Side-chain replacements in a nanobody against a DUF4160 protein

The surface covered by the nanobody consists of a helical stretch, a short strand and the loop between them. It belongs to a DUF4160 domain-containing protein from Gammaproteobacteria, possibly represented here by just one domain. All structures and binding changes are computed, not measured.

Target: MPASIVSPPVFLSSAMVALVQWLHYTVPMPTISRLQNCTITMYAADHQPPHFHVRMRDGREALIVIDTLSVLSGSIKPRELAEALAWAGANIPTLTAKWQELNP

Starting nanobody: QVQLVQSGGGLVQAGGSLRLSCAASVRIPPGMVLGWYRQAPGKQRELVADILSNSNADYADSGKGRFTISRDNAKNTVYLQMNRLKPEDTAVYYCHAEVFGRRSDDAWGQGTQVTVSS

Structure prediction before any mutation:
């Protein structure tokens, strides 16, 4: 009887595709900074324009364009977004470098 | 320490318009929230509108659709355009600036009377 029938933890060709999709789906967004009221994160292989995510503690999210700090997506009020913008304004080179690293 | 100097205001008939201005002594950094509050006699001071340096803005229901907050970064100035004014808009209007994480550093303008006659 072939010993190759079932060997945990063996990944088959179809399992390799599912594993890549699973890892992409389940890998947390890289955290750039943990702030008092939110976190700054960035995805690999993300869409243009270069942007980062602001994630509030309650799960609300905004996408912010790196070079203008304008809101690309999401509805977070000025007073709630202020911490993220304060940090981002002081860290544009860091955000830009991280985008290039994650989205060559 | 941010200093805020207001201008504008005055007496206007119902249905009229006014523009309030507030000049800041420093450039408006990304995390600074500038806004307008108002206080009518016998009432608590209430938020009217605020704006972040990236022009993200929010409005209280009382002025939504009639009031517009905007800013001019070259002049370090924020504006409140008030249209279709009602007698209920009569109040002292205050400009306010707040920088995240600096509770003792928030600043208020001197106040500007807006009076709307019927």

Numbering is sequential along each chain and follows no antibody scheme. Residues belong to the nanobody unless assigned to the target. Initially, Pro30 and Val33 of CDR1 and Leu52 of CDR2 rest against the target's helix, while Asn54 and Asn56 reach its strand and loop. Asp58 pairs with target Lys77, and Tyr37 and Glu98 engage target Arg79. Each mutant is built from, and compared with, the best design so far.

1. Combining p.Pro30Ile in CDR1 with p.Leu52Tyr in CDR2 gives a large predicted loss. Originally, Pro30 lies against target Leu69, Leu85 and Gly89, and Leu52 against target Pro78, Leu81, Ala82 and Leu85. The mutant cannot be placed reliably. A freer CDR1 backbone or a bulky phenol on this nonpolar patch could be responsible.

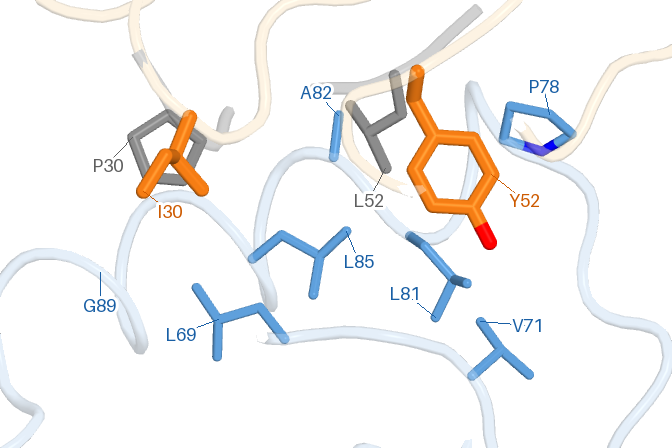
p.Leu52Tyr and p.Pro30Ile near target Leu69, Pro78 and Leu85, with old side chains gray, new ones orange and target residues blue. The close-ups each come from a single predicted structure, whose polar contacts are dashed; the description keeps to bonds found in a majority of the models.

2. A large predicted loss follows p.Gly31Met in CDR1 and p.Ala57Val in CDR2. Gly31 only grazes target Ala82, Leu85 and Ala86, as Ala57 does target Pro78. Larger side chains may lack room, but no dependable model of the complex emerges to show this.

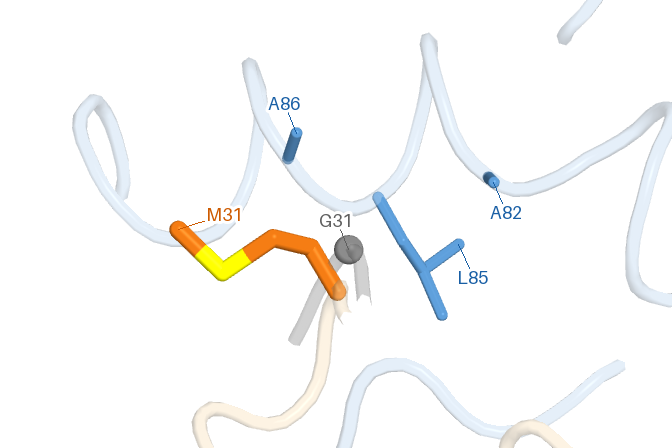
p.Gly31Met, superposed on the earlier pose, beside target Ala82, Leu85 and Ala86.

3. The CDR2 replacements p.Asp50Tyr and p.Asn56Tyr produce a large predicted loss. Both original residues contact target Pro78, and Asn56 also touches target Val71 and hydrogen-bonds to the backbone of target Ile76. The added rings might crowd this area, although the new binding position is uncertain.

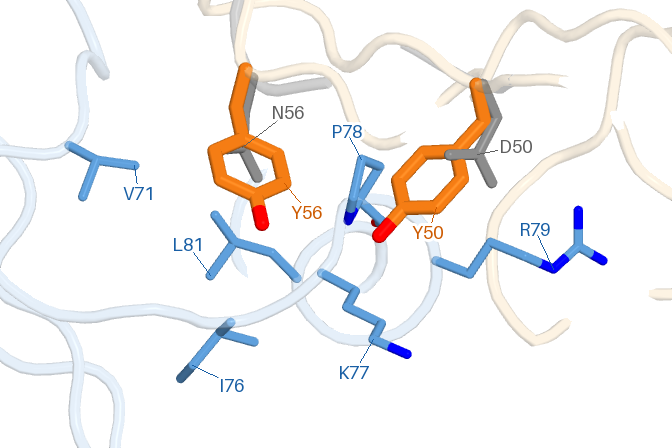
p.Asn56Tyr and p.Asp50Tyr, superposed on the earlier pose, around target Val71, Ile76 and Pro78.

4. With p.Asp58Trp in CDR2 and p.Phe100Asn in CDR3, the predicted loss is large. The mutant gives up both the carboxylate that pairs with target Lys77 and the ring that covers target Ala82 and Glu83. Either could matter, and its contacts cannot be modelled with confidence.

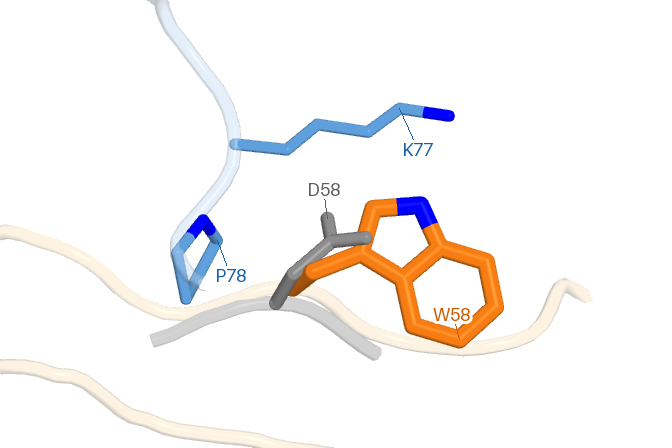
p.Asp58Trp beside target Lys77 and Pro78.

5. Pairing p.Gly31Val with p.Asn56Asp leads to a large predicted loss. Valine adds a branched side chain next to the target's helix, while aspartate lacks the amide donor that may bond to the backbone of target Ile76. With no trustworthy pose, both explanations remain tentative.

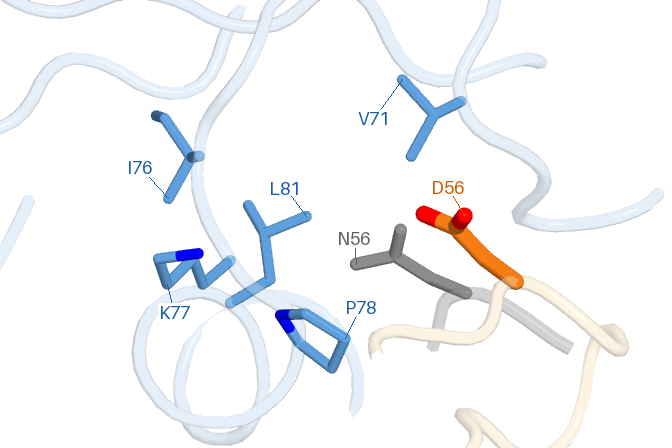
p.Asn56Asp near target Val71, Ile76 and Pro78.

6. The mutant carrying p.Asn56Glu and p.Phe100Trp shows a predicted loss. Glu56 merely brushes target Gly74 and Pro78, without the former backbone hydrogen bond, and Asn54 leaves target Leu85. Trp100 keeps the phenylalanine's contacts and extends to target Gln36 and Asn37, which apparently does not offset the looser CDR2.

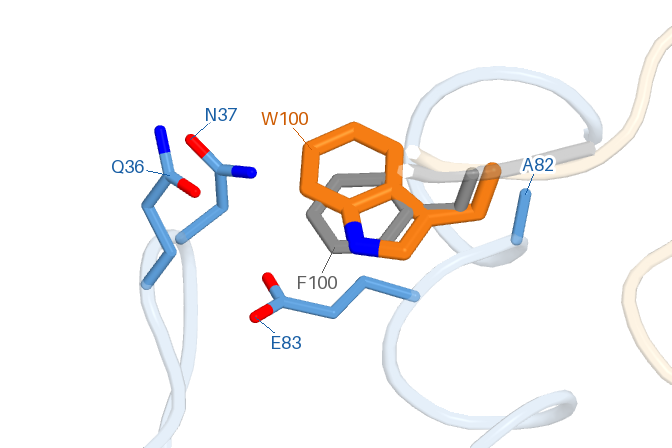
p.Phe100Trp with target Gln36, Asn37, Ala82 and Glu83.

7. A predicted loss results from p.Leu52Asp together with p.Glu98Ile in CDR3. Of the leucine's partners, Asp52 retains only target Leu85, and Ile98 cannot form the salt bridge to target Arg79. Asn54 trades contact with target Leu85 for a backbone hydrogen bond to target Thr68, while Asn56 releases target Ile76 and Pro78. A charge on the nonpolar patch plausibly unsettles CDR2.

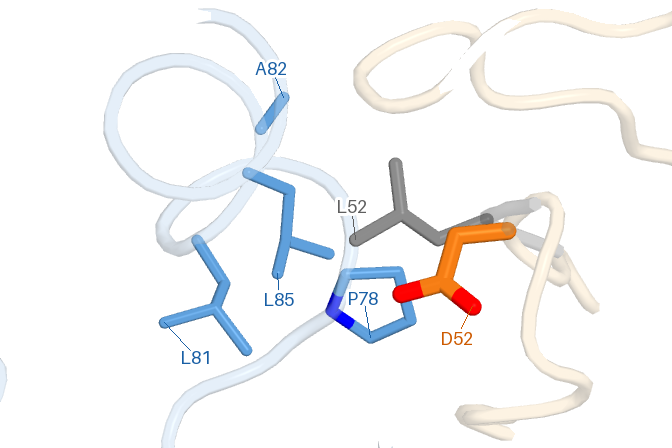
p.Leu52Asp facing target Pro78, Leu81, Ala82 and Leu85.

8. Introducing p.Ser53Pro and p.Asp58Arg into CDR2 causes a large predicted loss. Ser53 has only marginal contact with target Leu85, but proline could distort the loop. Arginine would put a positive charge where target Lys77 had an acidic partner. The modelled complex is too uncertain to confirm either effect.

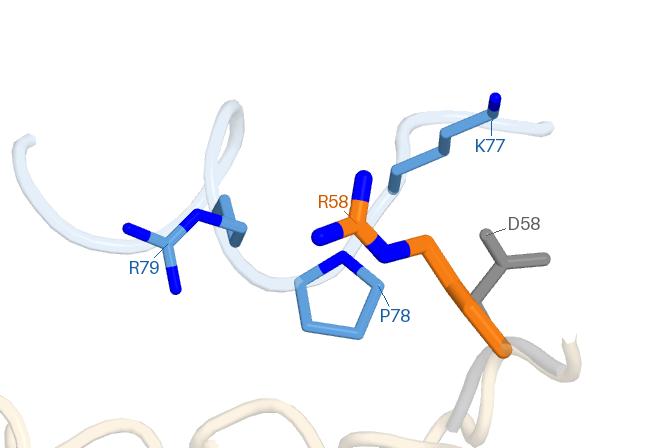
p.Asp58Arg, superposed on the earlier pose, near target Lys77, Pro78 and Arg79.

9. Predicted binding is essentially unchanged by p.Asn56Tyr with p.Phe100Val. Tyr56 preserves the backbone hydrogen bond and spreads onto target Ile76, Lys77 and Leu81, whereas Val100 keeps target Ala82 but loses target Glu83. Packing by Val33, Asn54 and Asp58 also thins, so the changes may cancel. The starting design remains the best so far.

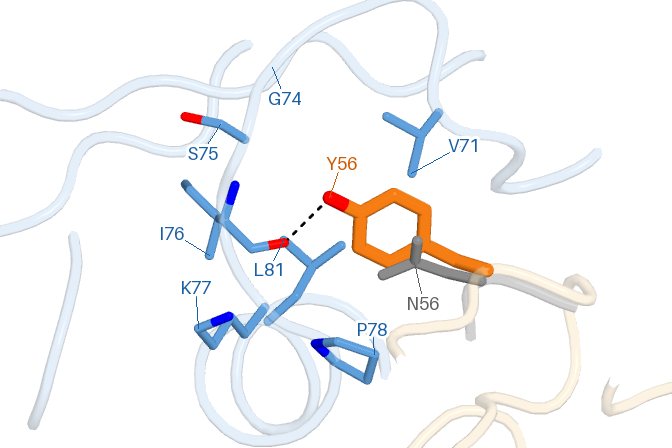
p.Asn56Tyr among target Val71, Ile76, Lys77, Pro78 and Leu81.

10. Together, p.Gly31Val and p.Glu98Ile incur a large predicted loss. The nanobody shifts, bringing Val31 onto target Leu69, Ile98 onto target Ala82 and framework Leu47 onto target Arg79. The Glu98 salt bridge disappears, Pro30 leaves target Leu69 and Gly89, and Val33 leaves target Arg79. Bulk at position 31 may be displacing CDR1.

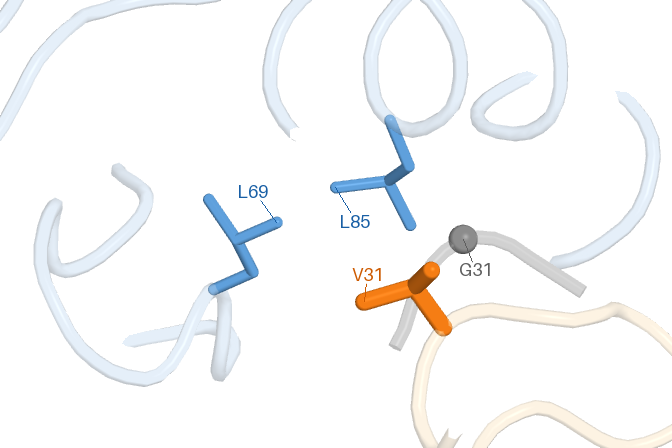
p.Gly31Val near target Leu69 and Leu85, with the old binder superposed on the new pose.

11. For p.Ile51Lys and p.Leu52Tyr, neighbours in CDR2, the outcome is a large predicted loss. Ile51 scarcely reaches target Pro78, so lysine might act by disturbing the nanobody's own packing. Tyrosine may again fit the leucine's site poorly, but no reliable pose is available.

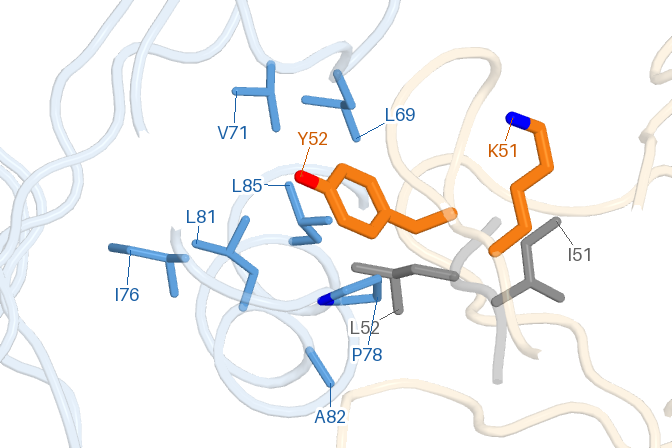
p.Leu52Tyr and p.Ile51Lys near target Pro78, Leu81, Ala82 and Leu85.

12. Combining p.Asn54Ser in CDR2 with p.Asp106Glu in CDR3 gives a predicted gain. Asn54 hydrogen-bonds to the backbone of target Leu69 and packs against it and target Leu85, whereas Ser54 only skims these residues and target Ser70. Position 106 has no lasting target contact in either form. The contacts do not explain the gain, though a smaller residue may let CDR2 settle. Both replacements are carried forward.

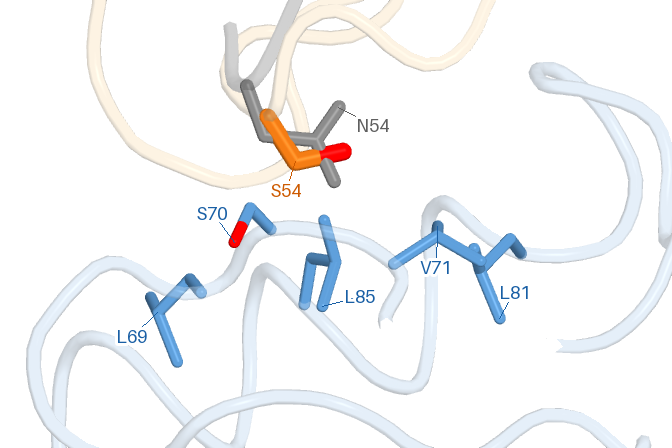
p.Asn54Ser beside target Leu69, Ser70 and Leu85.

13. On this new background, p.Pro30Arg and p.Asn56Tyr bring a large predicted loss. Arg30 keeps target Leu69 and bonds to the backbone of target Thr68, but gives up target Gly89. Tyr56 adds target Leu81. Val33 and Ser54 gain some packing, yet Leu52 loses target Ala82, suggesting a poorer fit on the helix.

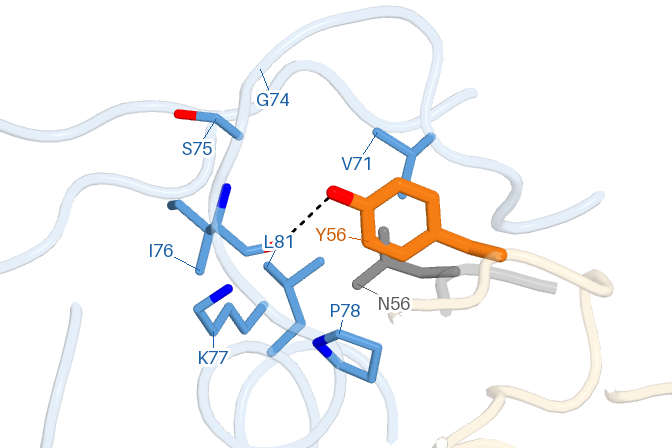
p.Asn56Tyr near target Val71, Ile76, Pro78 and Leu81.

14. A predicted gain follows p.Ala57Thr and p.Glu98Ile. Thr57, like alanine, only grazes target Pro78, and Ile98 exchanges the salt bridge for slight contact with target Arg79. That ion pair is evidently dispensable here, but the contacts reveal no source for the gain. Both replacements join Ser54 and Glu106 in the best design so far.

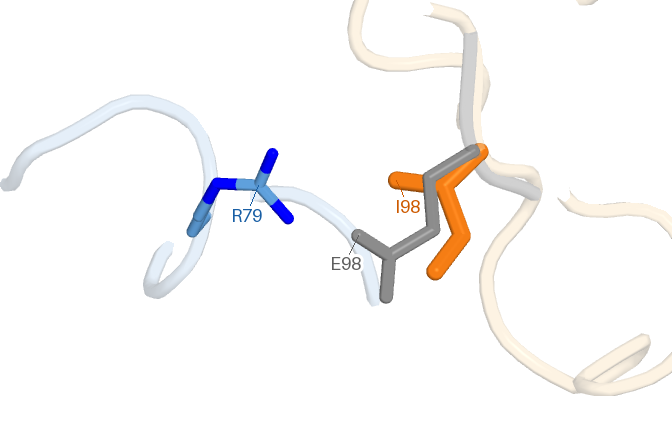
p.Glu98Ile beside target Arg79.

15. Adding p.Asn56Tyr and the CDR3 replacement p.Asp105Glu yields a large predicted loss. Tyr56 extends its packing to target Ile76 and Leu81, while position 105 stays clear of the target. However, Val33 loses target Arg79, and Ser55 loses a hydrogen bond that the best design so far makes to the backbone of target Val71. The ring may gain contact at its neighbour's expense.

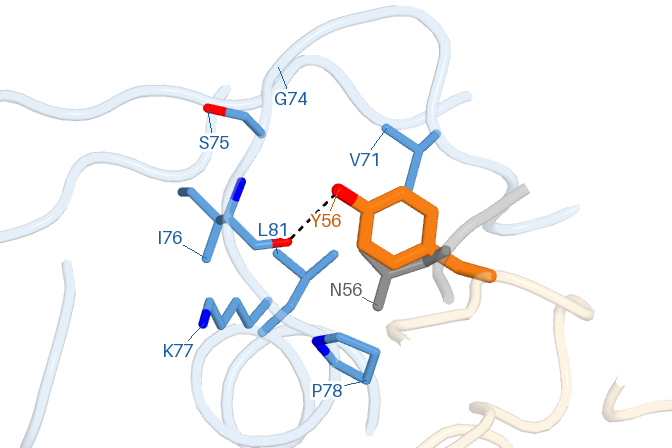
p.Asn56Tyr with target Val71, Ile76, Pro78 and Leu81.

16. With p.Met32Leu in CDR1 and p.Ser104Leu in CDR3, there is a large predicted loss. Neither position contacts the target consistently before or after. Nevertheless, both the Ser55 hydrogen bond and the Asn56 packing at target Val71 vanish, pointing to an indirect effect on loop positioning.

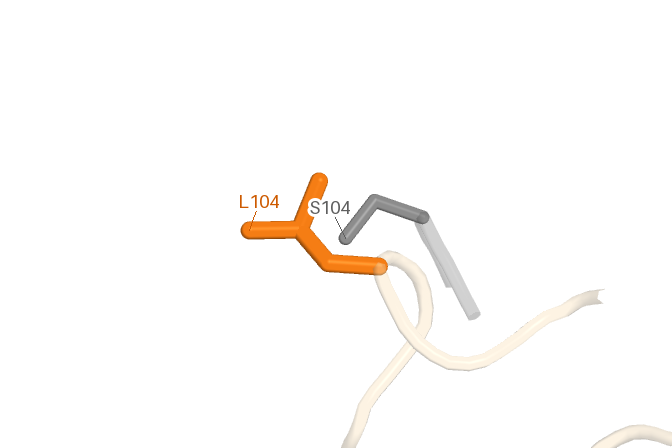
p.Ser104Leu, with no target residue near enough to be drawn.

17. Applied to the current background, p.Pro30Arg and p.Asn56Tyr again give a large predicted loss. Arg30 abandons the proline's packing for a hydrogen bond to the backbone of target Asp67. Tyr56 bonds to the backbone of target Gly74 as well as Ile76, but Leu52 loses target Ala82 and Ser55 its bond to target Val71. The new polar contacts seem a poor exchange.

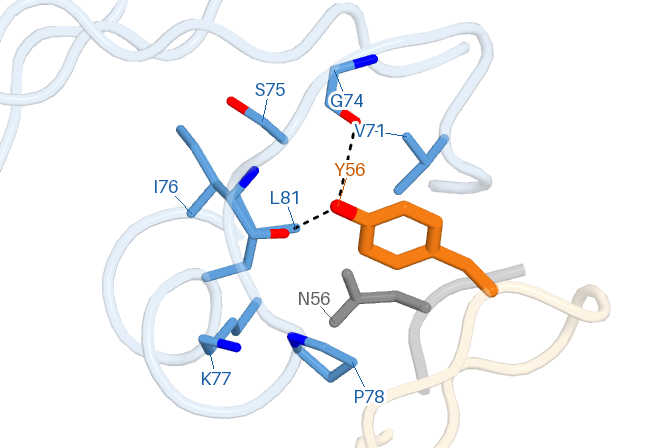
p.Asn56Tyr near target Val71, Gly74, Ile76 and Pro78.

18. The combination of p.Asn56Tyr and p.Ser104Leu registers a predicted loss. Tyr56 again packs more broadly than asparagine and adds the bond to target Gly74, while Leu104 makes no persistent contact. The Ser55 bond to target Val71 breaks, which may contribute, although either replacement could be the cause.

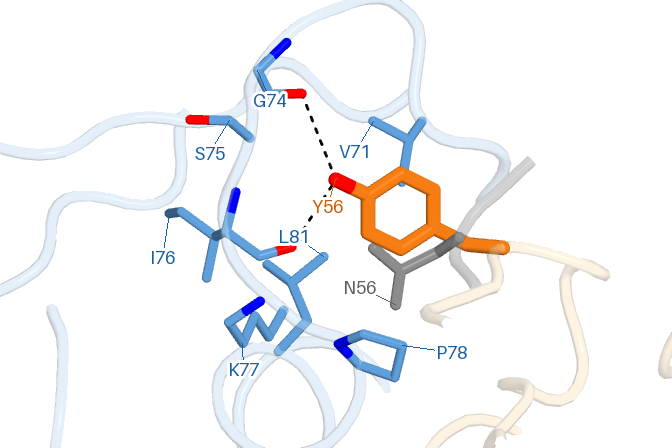
p.Asn56Tyr beside target Gly74, Ile76, Pro78 and Leu81.

19. Within CDR1, p.Pro30Arg and p.Met32Leu produce a large predicted loss. Arg30 leaves target Leu85 and Gly89 for target Asp67 and Thr68, retaining target Leu69, while Leu32 stays off the interface. The nanobody moves: Phe100 gains target Ala86, but Leu52 loses target Leu81 and Ala82, and the Ser55 bond breaks. Proline may help hold the original orientation.

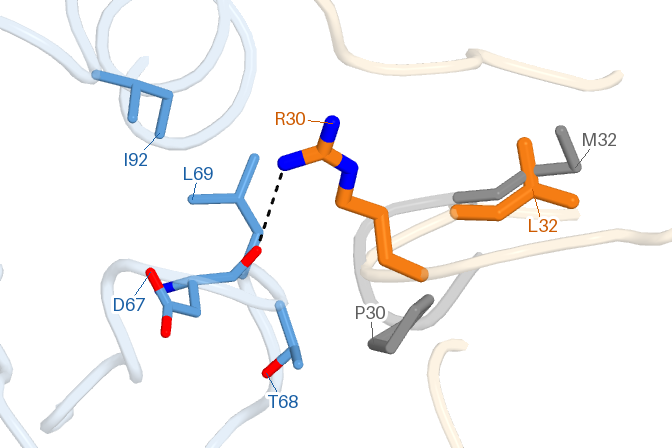
p.Pro30Arg and p.Met32Leu near target Asp67, Thr68 and Leu69, with the old binder superposed on the new pose.

The best design overall is mutant 14, carrying p.Asn54Ser, p.Ala57Thr, p.Glu98Ile and p.Asp106Glu. It shows a predicted gain over the start, and its interface is modelled with moderate confidence.

Final nanobody: QVQLVQSGGGLVQAGGSLRLSCAASVRIPPGMVLGWYRQAPGKQRELVADILSSSNTDYADSGKGRFTISRDNAKNTVYLQMNRLKPEDTAVYYCHAIVFGRRSDEAWGQGTQVTVSS

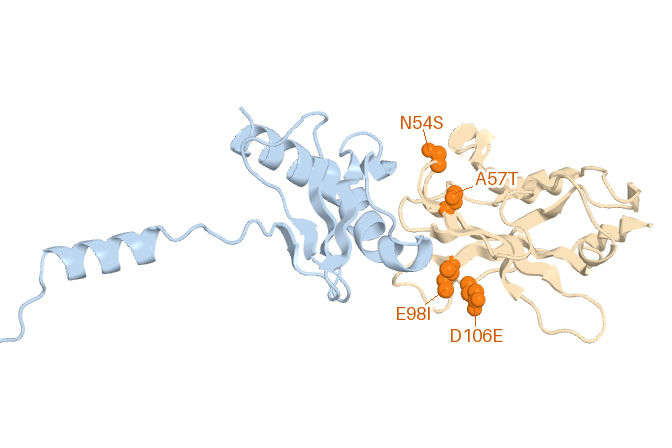
The final complex, with the target pale blue, the nanobody pale orange and side chains that differ from the start as orange spheres.

For this target, the predictions favor compact nonpolar side chains on the helix: Pro30 against target Leu69, Leu85 and Gly89, Val33 against target Pro78 and Arg79, and Leu52 across target Pro78, Leu81, Ala82 and Leu85. Phe100 covers target Ala82 and Glu83, though it may be replaceable. Small polar residues suit the strand and loop, where Ser55 and Asn56 bond to the backbone of target Val71 and Ile76, with serine accepted at 54. Target Lys77 pairs with Asp58. Target Arg79 is held by a salt bridge from Asp50 and hydrogen bonds from Tyr37 and His96, and position 98 can be nonpolar.

The predictions disfavor bulk at 31, arginine at 30, tyrosine or aspartate at 52, acids at 56 and removal of the acid at 58. Tyrosine at 56 adds contacts but never accompanies a predicted gain, and even replacements away from the interface can be costly. Because all replacements come in pairs, these preferences for individual positions remain inferences.